The binding site on this fibronectin type III domain-containing protein from Nitrosopumilus poses a mixed chemical problem. Its strands and loops expose aliphatic and aromatic side chains among lysines, carboxylates and amides, so a binder has to cover nonpolar surface while accommodating polar groups that are costly to strip of water. The binder here is a nanobody (VHH). All structures and binding outcomes below are computed predictions, not measurements.

Target sequence: MLFTLVVILNFDDVHAQPLQEVNADVIEFDGTFATVKISWNDNGASYYKVGCVSCMPNLSDTTTENLMVLANVASFADGNALLYVIAYDDADEIISAKQVMVKLK

Starting nanobody sequence: QWQLVESGGGLVQAGGSLRLSCTASGFTSRFYLMGWYRQTAGNEREWVAFISFDGEPHYADSVKGRFTISRDNAKNTVYLQMNSLKPEDTAVYYCAAFDLRRVSFSWGQGTPVTVSS

Folding the sequences together gives this model.
Amino acid sequence: MLFTLVVILNFDDVHAQPLQEVNADVIEFDGTFATVKISWNDNGASYYKVGCVSCMPNLSDTTTENLMVLANVASFADGNALLYVIAYDDADEIISAKQVMVKLK
Amino acid sequence: QWQLVESGGGLVQAGGSLRLSCTASGFTSRFYLMGWYRQTAGNEREWVAFISFDGEPHYADSVKGRFTISRDNAKNTVYLQMNSLKPEDTAVYYCAAFDLRRVSFSWGQGTPVTVSS
């Protein structure tokens, strides 16, 4: 009862807010492909899509967490990788999106 | 579905400037990146710059400090101000839009830029 009540009382309605603090950390890089951890603020979205603009083919995947580890990230020719996070509400509408660039090499 | 129309290319001497424009139509969402790629004969298209729908720019290392990308959301138009042009900047410049919902690119027809020494 008390633990359940504390959990319920701590579940506030989170207003949809802009994505902020989107960070990308290279975990591994083999010279061509990287594994990248992308993390962001909890902005009250129902789910997120994370993807890679610089990749061929373009990669994307979804999560309900505020982070994702994305494998097989490739860069543009100059070594920069461009990634994005999109926040969706429970009606599948985009409420916010943010890009982050990370240097692979 | 997406229509991208470039303008502003031409011939300019090294050290000069050009401003490219690209107007987008036919989209169903404001959630897209717009930007520029360039291509020389016999080579793959090279990324130059992207700008997000919220106005945050990103640049290839080769153009940082010389090129500025900007966006007018009311006109659905993206501009590339190219300063301190070098002969190596000679290429066909393509407007690109990346639809974040569809995870796909759309391309313009290209506008040639020639930088003479």

Residues are numbered sequentially along each chain, not by an antibody scheme. Each variant is compared with the parent sequence, meaning the best design up to that point.

Isoleucine in place of Phe50, in the binder's CDR2, scores below the parent sequence. The phenylalanine lies against target Val53, Phe76 and Leu82, whereas isoleucine reaches only Leu82. Binder Trp47 and Ser52 pick up contacts, but these apparently do not make up for the ring's coverage of the nonpolar patch. Phe50 stays.

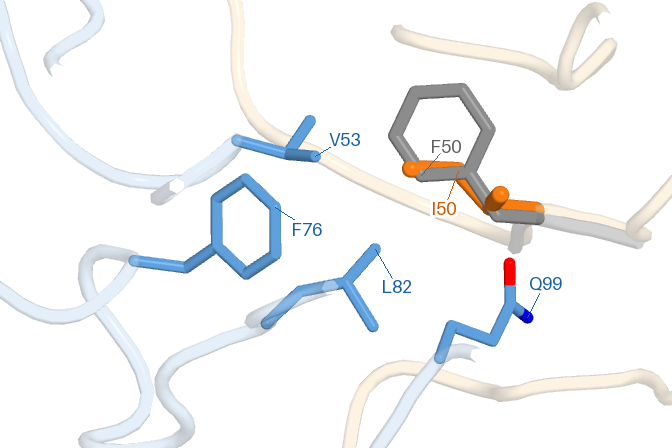
Isoleucine (new, orange) in place of Phe50 (old, gray), with target Val53, Phe76, Leu82 and Gln99 in blue. Throughout, dashed lines are the polar contacts of just the one model drawn; the text counts only contacts that most of the models share.

Lysine in place of Phe98, in CDR3, is predicted to be severely damaging. The parent's ring rests on target Val53, Asn58 and Tyr84, and the variant cannot be placed reliably on the target. A likely cause is the cost of putting a charge where an aromatic face was packed.

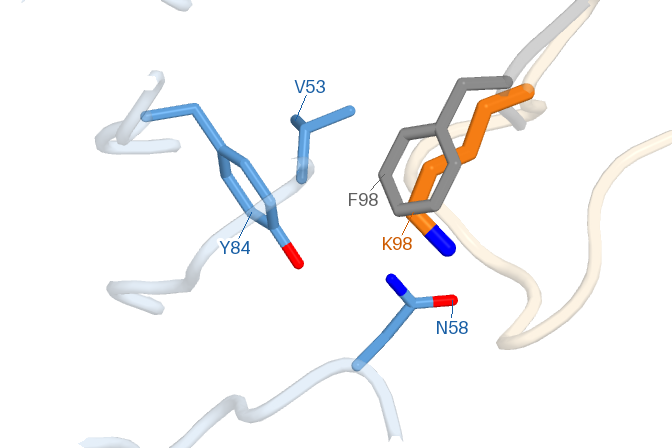
Lysine in place of Phe98, laid onto the parent's pose, with target Val53, Asn58 and Tyr84.

Phenylalanine in place of Tyr59, in CDR2, is predicted to be tolerated. Tyrosine only grazes target Asn80 and Met101, and phenylalanine still grazes Met101. The hydroxyl seems to matter little, and with nothing gained, the parent sequence keeps Tyr59.

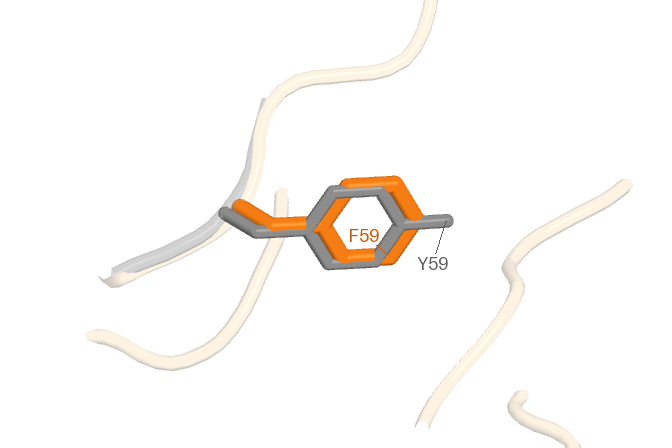
Phenylalanine in place of Tyr59, with no target residue near enough to draw.

With arginine in place of Phe50, the variant scores far below the parent sequence. No dependable binding pose emerges. The patch formed by target Val53, Phe76 and Leu82 offers no countercharge, so a guanidinium group probably suits it even less than the smaller, nonpolar isoleucine.

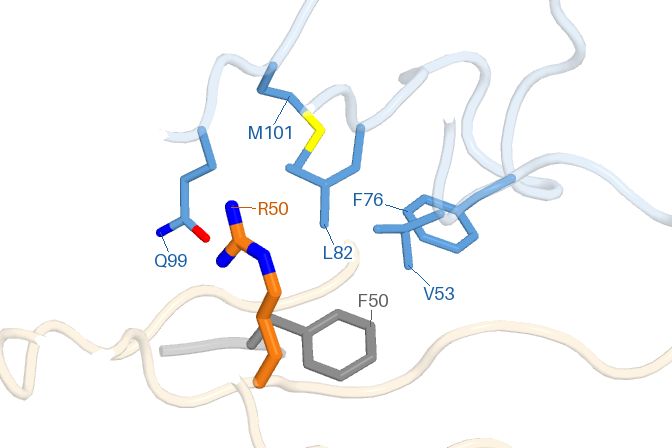
Arginine in place of Phe50, with target Val53, Phe76, Leu82, Gln99 and Met101.

Alanine in place of Phe105, in CDR3, is predicted to be highly damaging. Phenylalanine leans on target Val53, and without it the binder's placement becomes uncertain. That contact alone hardly explains so large an effect; the ring may also support the shape of CDR3.

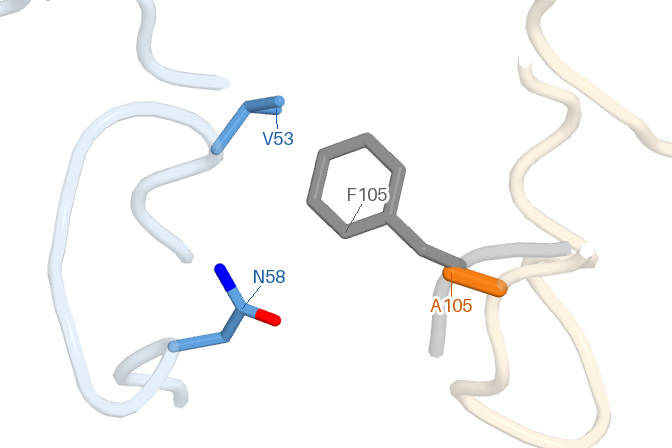
Alanine in place of Phe105, laid onto the parent's pose, with target Val53 and Asn58.

The variant with valine in place of Phe98 scores far below the parent sequence. Valine keeps the contact with target Tyr84 but gives up Val53 and Asn58. In the binder's framework, Asp61 also loses its hydrogen bonds to target Asp78 and Asn80 and its salt bridge to target Lys103. This suggests that the bulk of Phe98 helps seat the whole nanobody, and that being nonpolar is not enough.

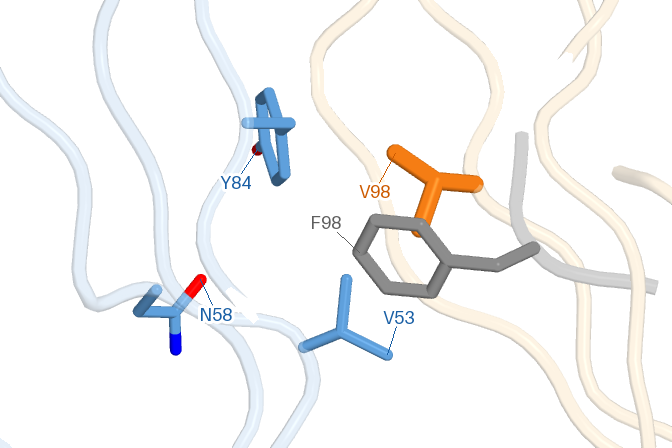
Valine in place of Phe98, with target Val53, Asn58 and Tyr84.

Glutamate in place of Val103, in the binder's CDR3, is predicted to be advantageous. Valine simply rests against target Asn58. The longer glutamate lies along target Lys49, forms a salt bridge with it, and hydrogen bonds to target Ser60 and Tyr84. An amine and nearby hydroxyls are natural partners for a carboxylate, which probably outweighs the lost contact between binder Leu100 and target Ile86. Glu103 joins the parent sequence.

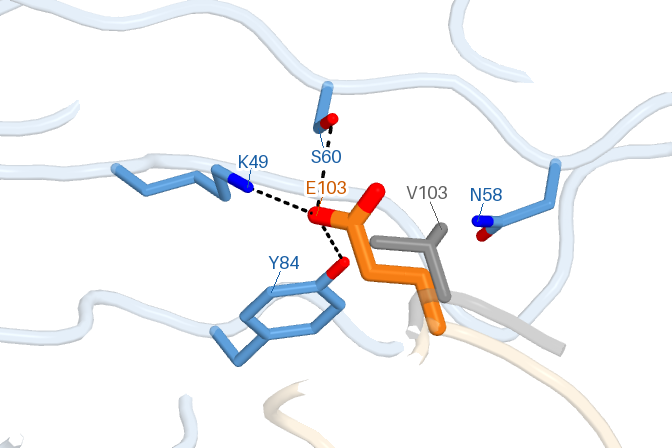
Glutamate in place of Val103, with target Lys49, Asn58, Ser60 and Tyr84.

Threonine in place of Arg102, next door in CDR3, scores above the parent sequence. Neither side chain holds a lasting contact with the target, so the effect appears indirect. Binder Leu100 regains target Ile86 and binder Glu103 settles against target Tyr84, while binder Arg101 loses a hydrogen bond to the backbone of target Asp92. The loop may sit better with a shorter, uncharged residue here. The mutation is carried forward.

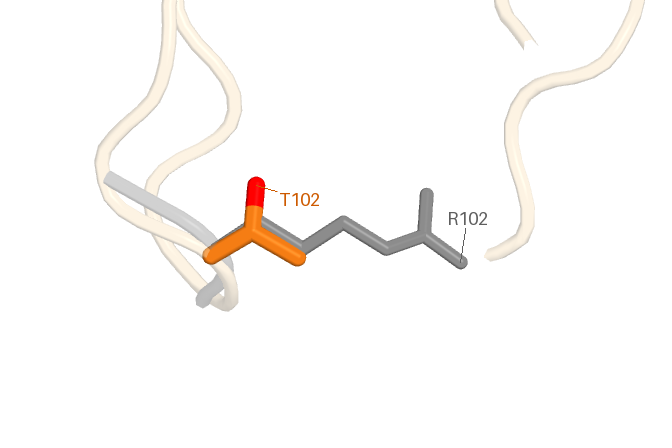
Threonine in place of Arg102, with no target residue near enough to draw.

In CDR1, isoleucine in place of Phe31 is predicted to be damaging. The ring covers target Ile94, while isoleucine makes no consistent contact. Binder Tyr32 moves onto target Ile94 and Ala97, but binder Phe53 leaves Ala97 and Glu103 loses its hydrogen bond to target Tyr84. The shorter side chain seems to unsettle contacts well beyond its own loop.

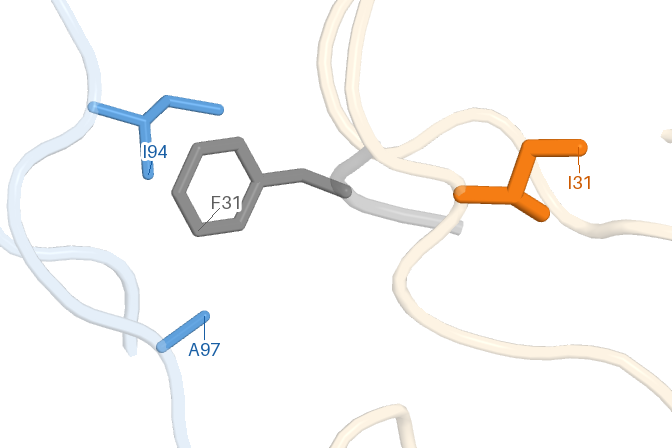
Isoleucine in place of Phe31, with target Ile94 and Ala97.

Valine in place of Phe50 scores below the parent sequence. Like isoleucine, it keeps target Leu82 and loses Val53 and Phe76. Binder Tyr37 now meets Phe76, but binder His58 slips off Leu82 and Asp61 loses its hydrogen bond to target Asn80. These branched aliphatic side chains appear too short to span the patch.

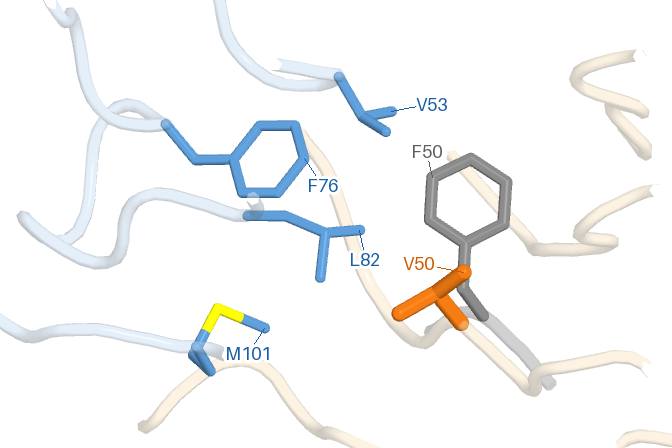
Valine in place of Phe50, with target Val53, Phe76, Leu82 and Met101.

Putting threonine in place of Glu103 is predicted to be damaging. Threonine still touches target Tyr84 and makes a backbone hydrogen bond to target Asn58, but the salt bridge with Lys49 and the hydrogen bonds to Ser60 and Tyr84 disappear. Taken with valine, this points to a need for reach and negative charge, beyond polarity alone. Glu103 stays.

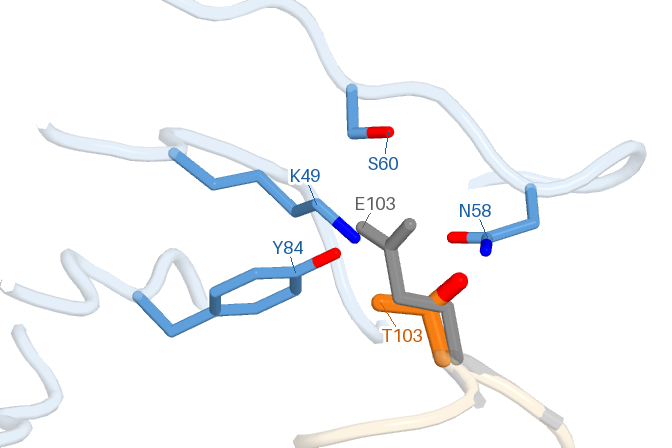
Threonine in place of Glu103, with target Lys49, Asn58, Ser60 and Tyr84.

With aspartate in place of Ser52, in CDR2, the variant scores below the parent sequence. Serine just brushes target Gln99, whereas aspartate presses against it. Binder Glu56 and His58 also gain contacts with Gln99, and binder Asp54 forms a salt bridge with target Lys98. These gains do not explain the result. One possibility is the cost of partly burying a carboxylate in an already acidic loop.

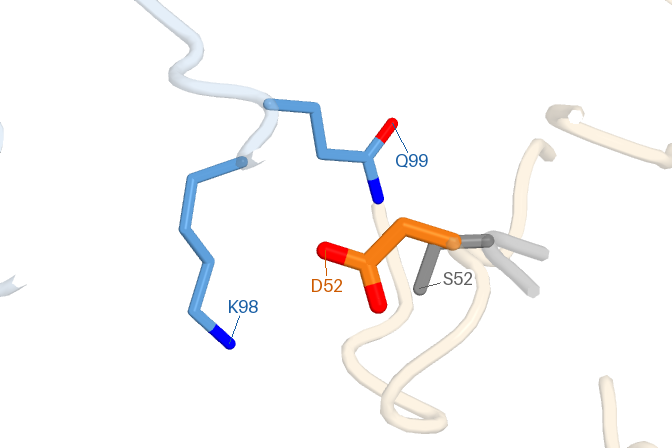
Aspartate in place of Ser52, with target Lys98 and Gln99.

Tyrosine in place of Ser52 is predicted to be damaging as well. The ring extends the faint contact with target Gln99 into packing on both Gln99 and Ala97, but binder Phe53 loses Ala97. Tyrosine may merely displace its neighbor. Both mutations at this position are consistent with a preference for a small, neutral residue.

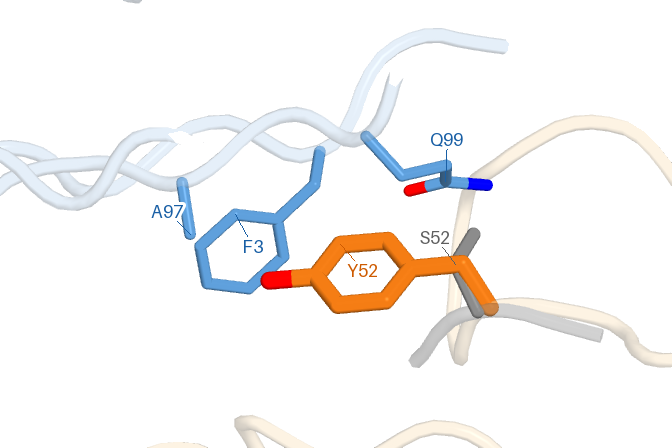
Tyrosine in place of Ser52, with target Phe3, Ala97 and Gln99.

Glutamate in place of Phe98 scores far below the parent sequence. With the ring gone from target Val53, Asn58 and Tyr84, the prediction settles on no trustworthy complex. Since both charges and the smaller valine all fare badly, the common cause is probably the missing broad nonpolar face.

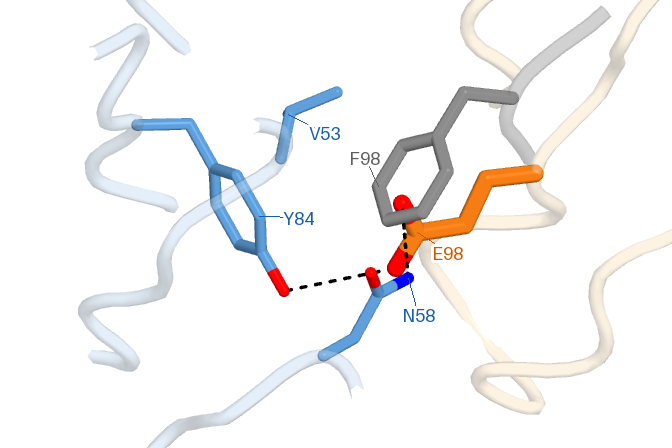
Glutamate in place of Phe98, with target Val53, Asn58 and Tyr84.

Tyrosine in place of His58, in the binder's CDR2, is predicted to be advantageous. In the current parent, histidine rests only on target Leu82. Tyrosine keeps that contact, adds target Gln99 and Met101, and hydrogen bonds to the backbone of Gln99. A phenol plausibly suits this spot because it can cover nonpolar side chains while reaching a polar group on the strand. Tyr58 enters the parent sequence.

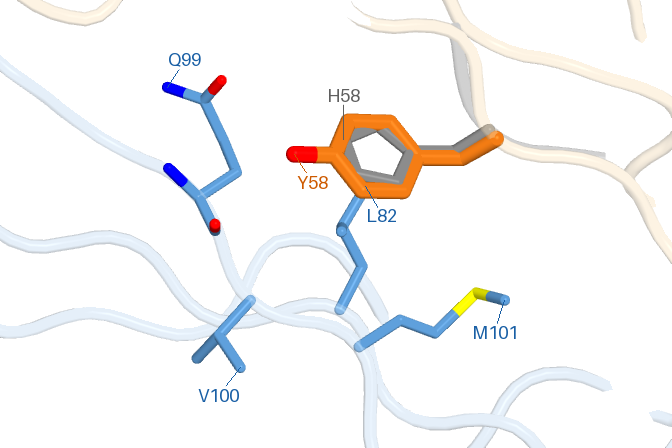
Tyrosine in place of His58, with target Leu82, Gln99, Val100 and Met101.

A variant with tryptophan in place of Phe105 scores about level with the parent sequence. Phenylalanine only skims target Val53 in this parent, and tryptophan makes fuller contact without a clear benefit. Set beside alanine, this suggests that a large ring matters here and that either one serves. Phe105 is retained.

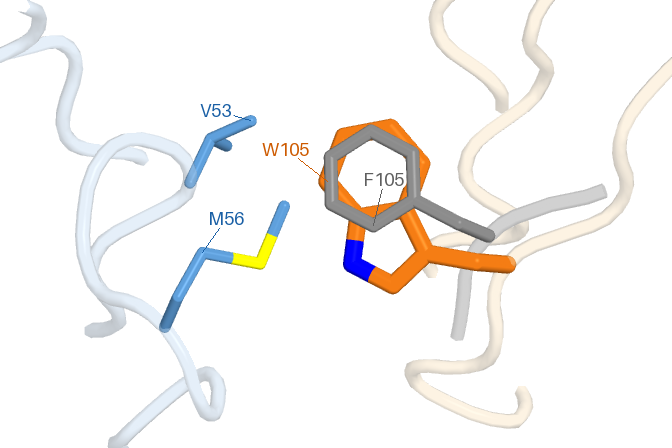
Tryptophan in place of Phe105, with target Val53 and Met56.

Histidine in place of Phe53, in the binder's CDR2, is predicted to be tolerated. Both rings sit on target Ala97, whose small methyl group seems equally well served by a more polar partner. The mutation is not carried forward.

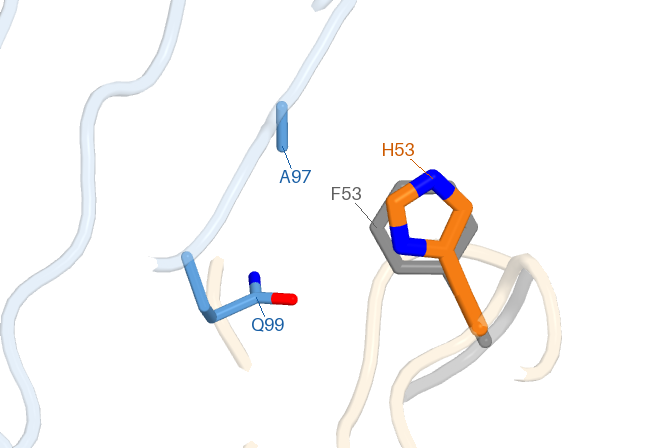
Histidine in place of Phe53, with target Ala97 and Gln99.

In CDR3, isoleucine in place of Leu100 scores below the parent sequence. Both isomers contact target Tyr84 and Ile86, but with isoleucine, binder Glu103 no longer packs closely against target Lys49 and Tyr84. Branching nearer the backbone may shift the loop enough to loosen that fit. Leu100 stays.

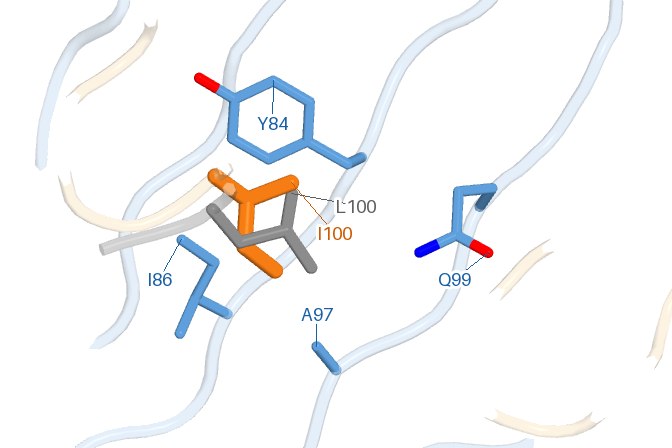
Isoleucine in place of Leu100, with target Tyr84, Ile86, Ala97 and Gln99.

The best design overall carries tyrosine in place of His58, threonine in place of Arg102 and glutamate in place of Val103. It scores far above the starting sequence, and its interface is predicted with confidence.

Final nanobody sequence: QWQLVESGGGLVQAGGSLRLSCTASGFTSRFYLMGWYRQTAGNEREWVAFISFDGEPYYADSVKGRFTISRDNAKNTVYLQMNSLKPEDTAVYYCAAFDLRTESFSWGQGTPVTVSS

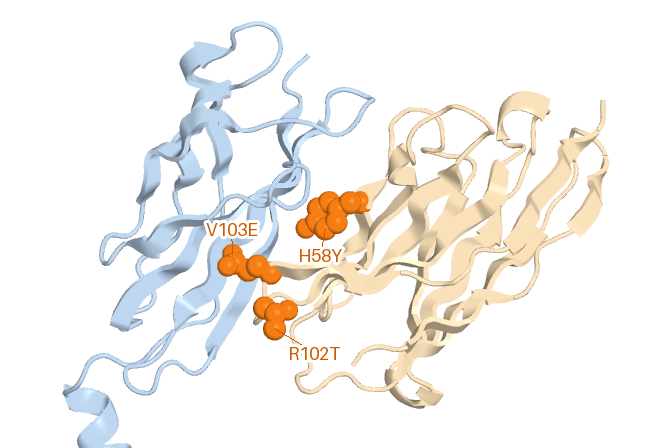
The whole final complex, with the target in pale blue, the binder in pale orange and the mutated side chains Tyr58, Thr102 and Glu103 as orange spheres.

Against this target, the predictions favor an aromatic core with well-matched polar groups around it. Binder Phe50 spans target Val53, Phe76 and Leu82, binder Phe98 covers target Val53, Asn58 and Tyr84, and binder Phe31 caps target Ile94. Binder position 105 does well with phenylalanine or tryptophan despite little direct contact. Tyrosine is favored at binder position 58, where it combines packing with a hydrogen bond to the target's backbone, and glutamate at 103, where it meets target Lys49, Ser60 and Tyr84. In the same loop, leucine is preferred to isoleucine at 100 and threonine to arginine at 102.

The modelled interface also includes binder Leu33 on target Gln99, binder Trp47 on target Phe76 and Met101, and salt bridges from binder Asp61 and Arg101 to target Lys103 and Glu93 respectively, although no variant tests those positions. Binder positions 53 and 59 each accept a different ring. The predictions argue against charge at 50 or 98, against trading the rings at 31, 50, 98 or 105 for smaller aliphatic groups, and against bulk or negative charge at 52, even where it adds contacts.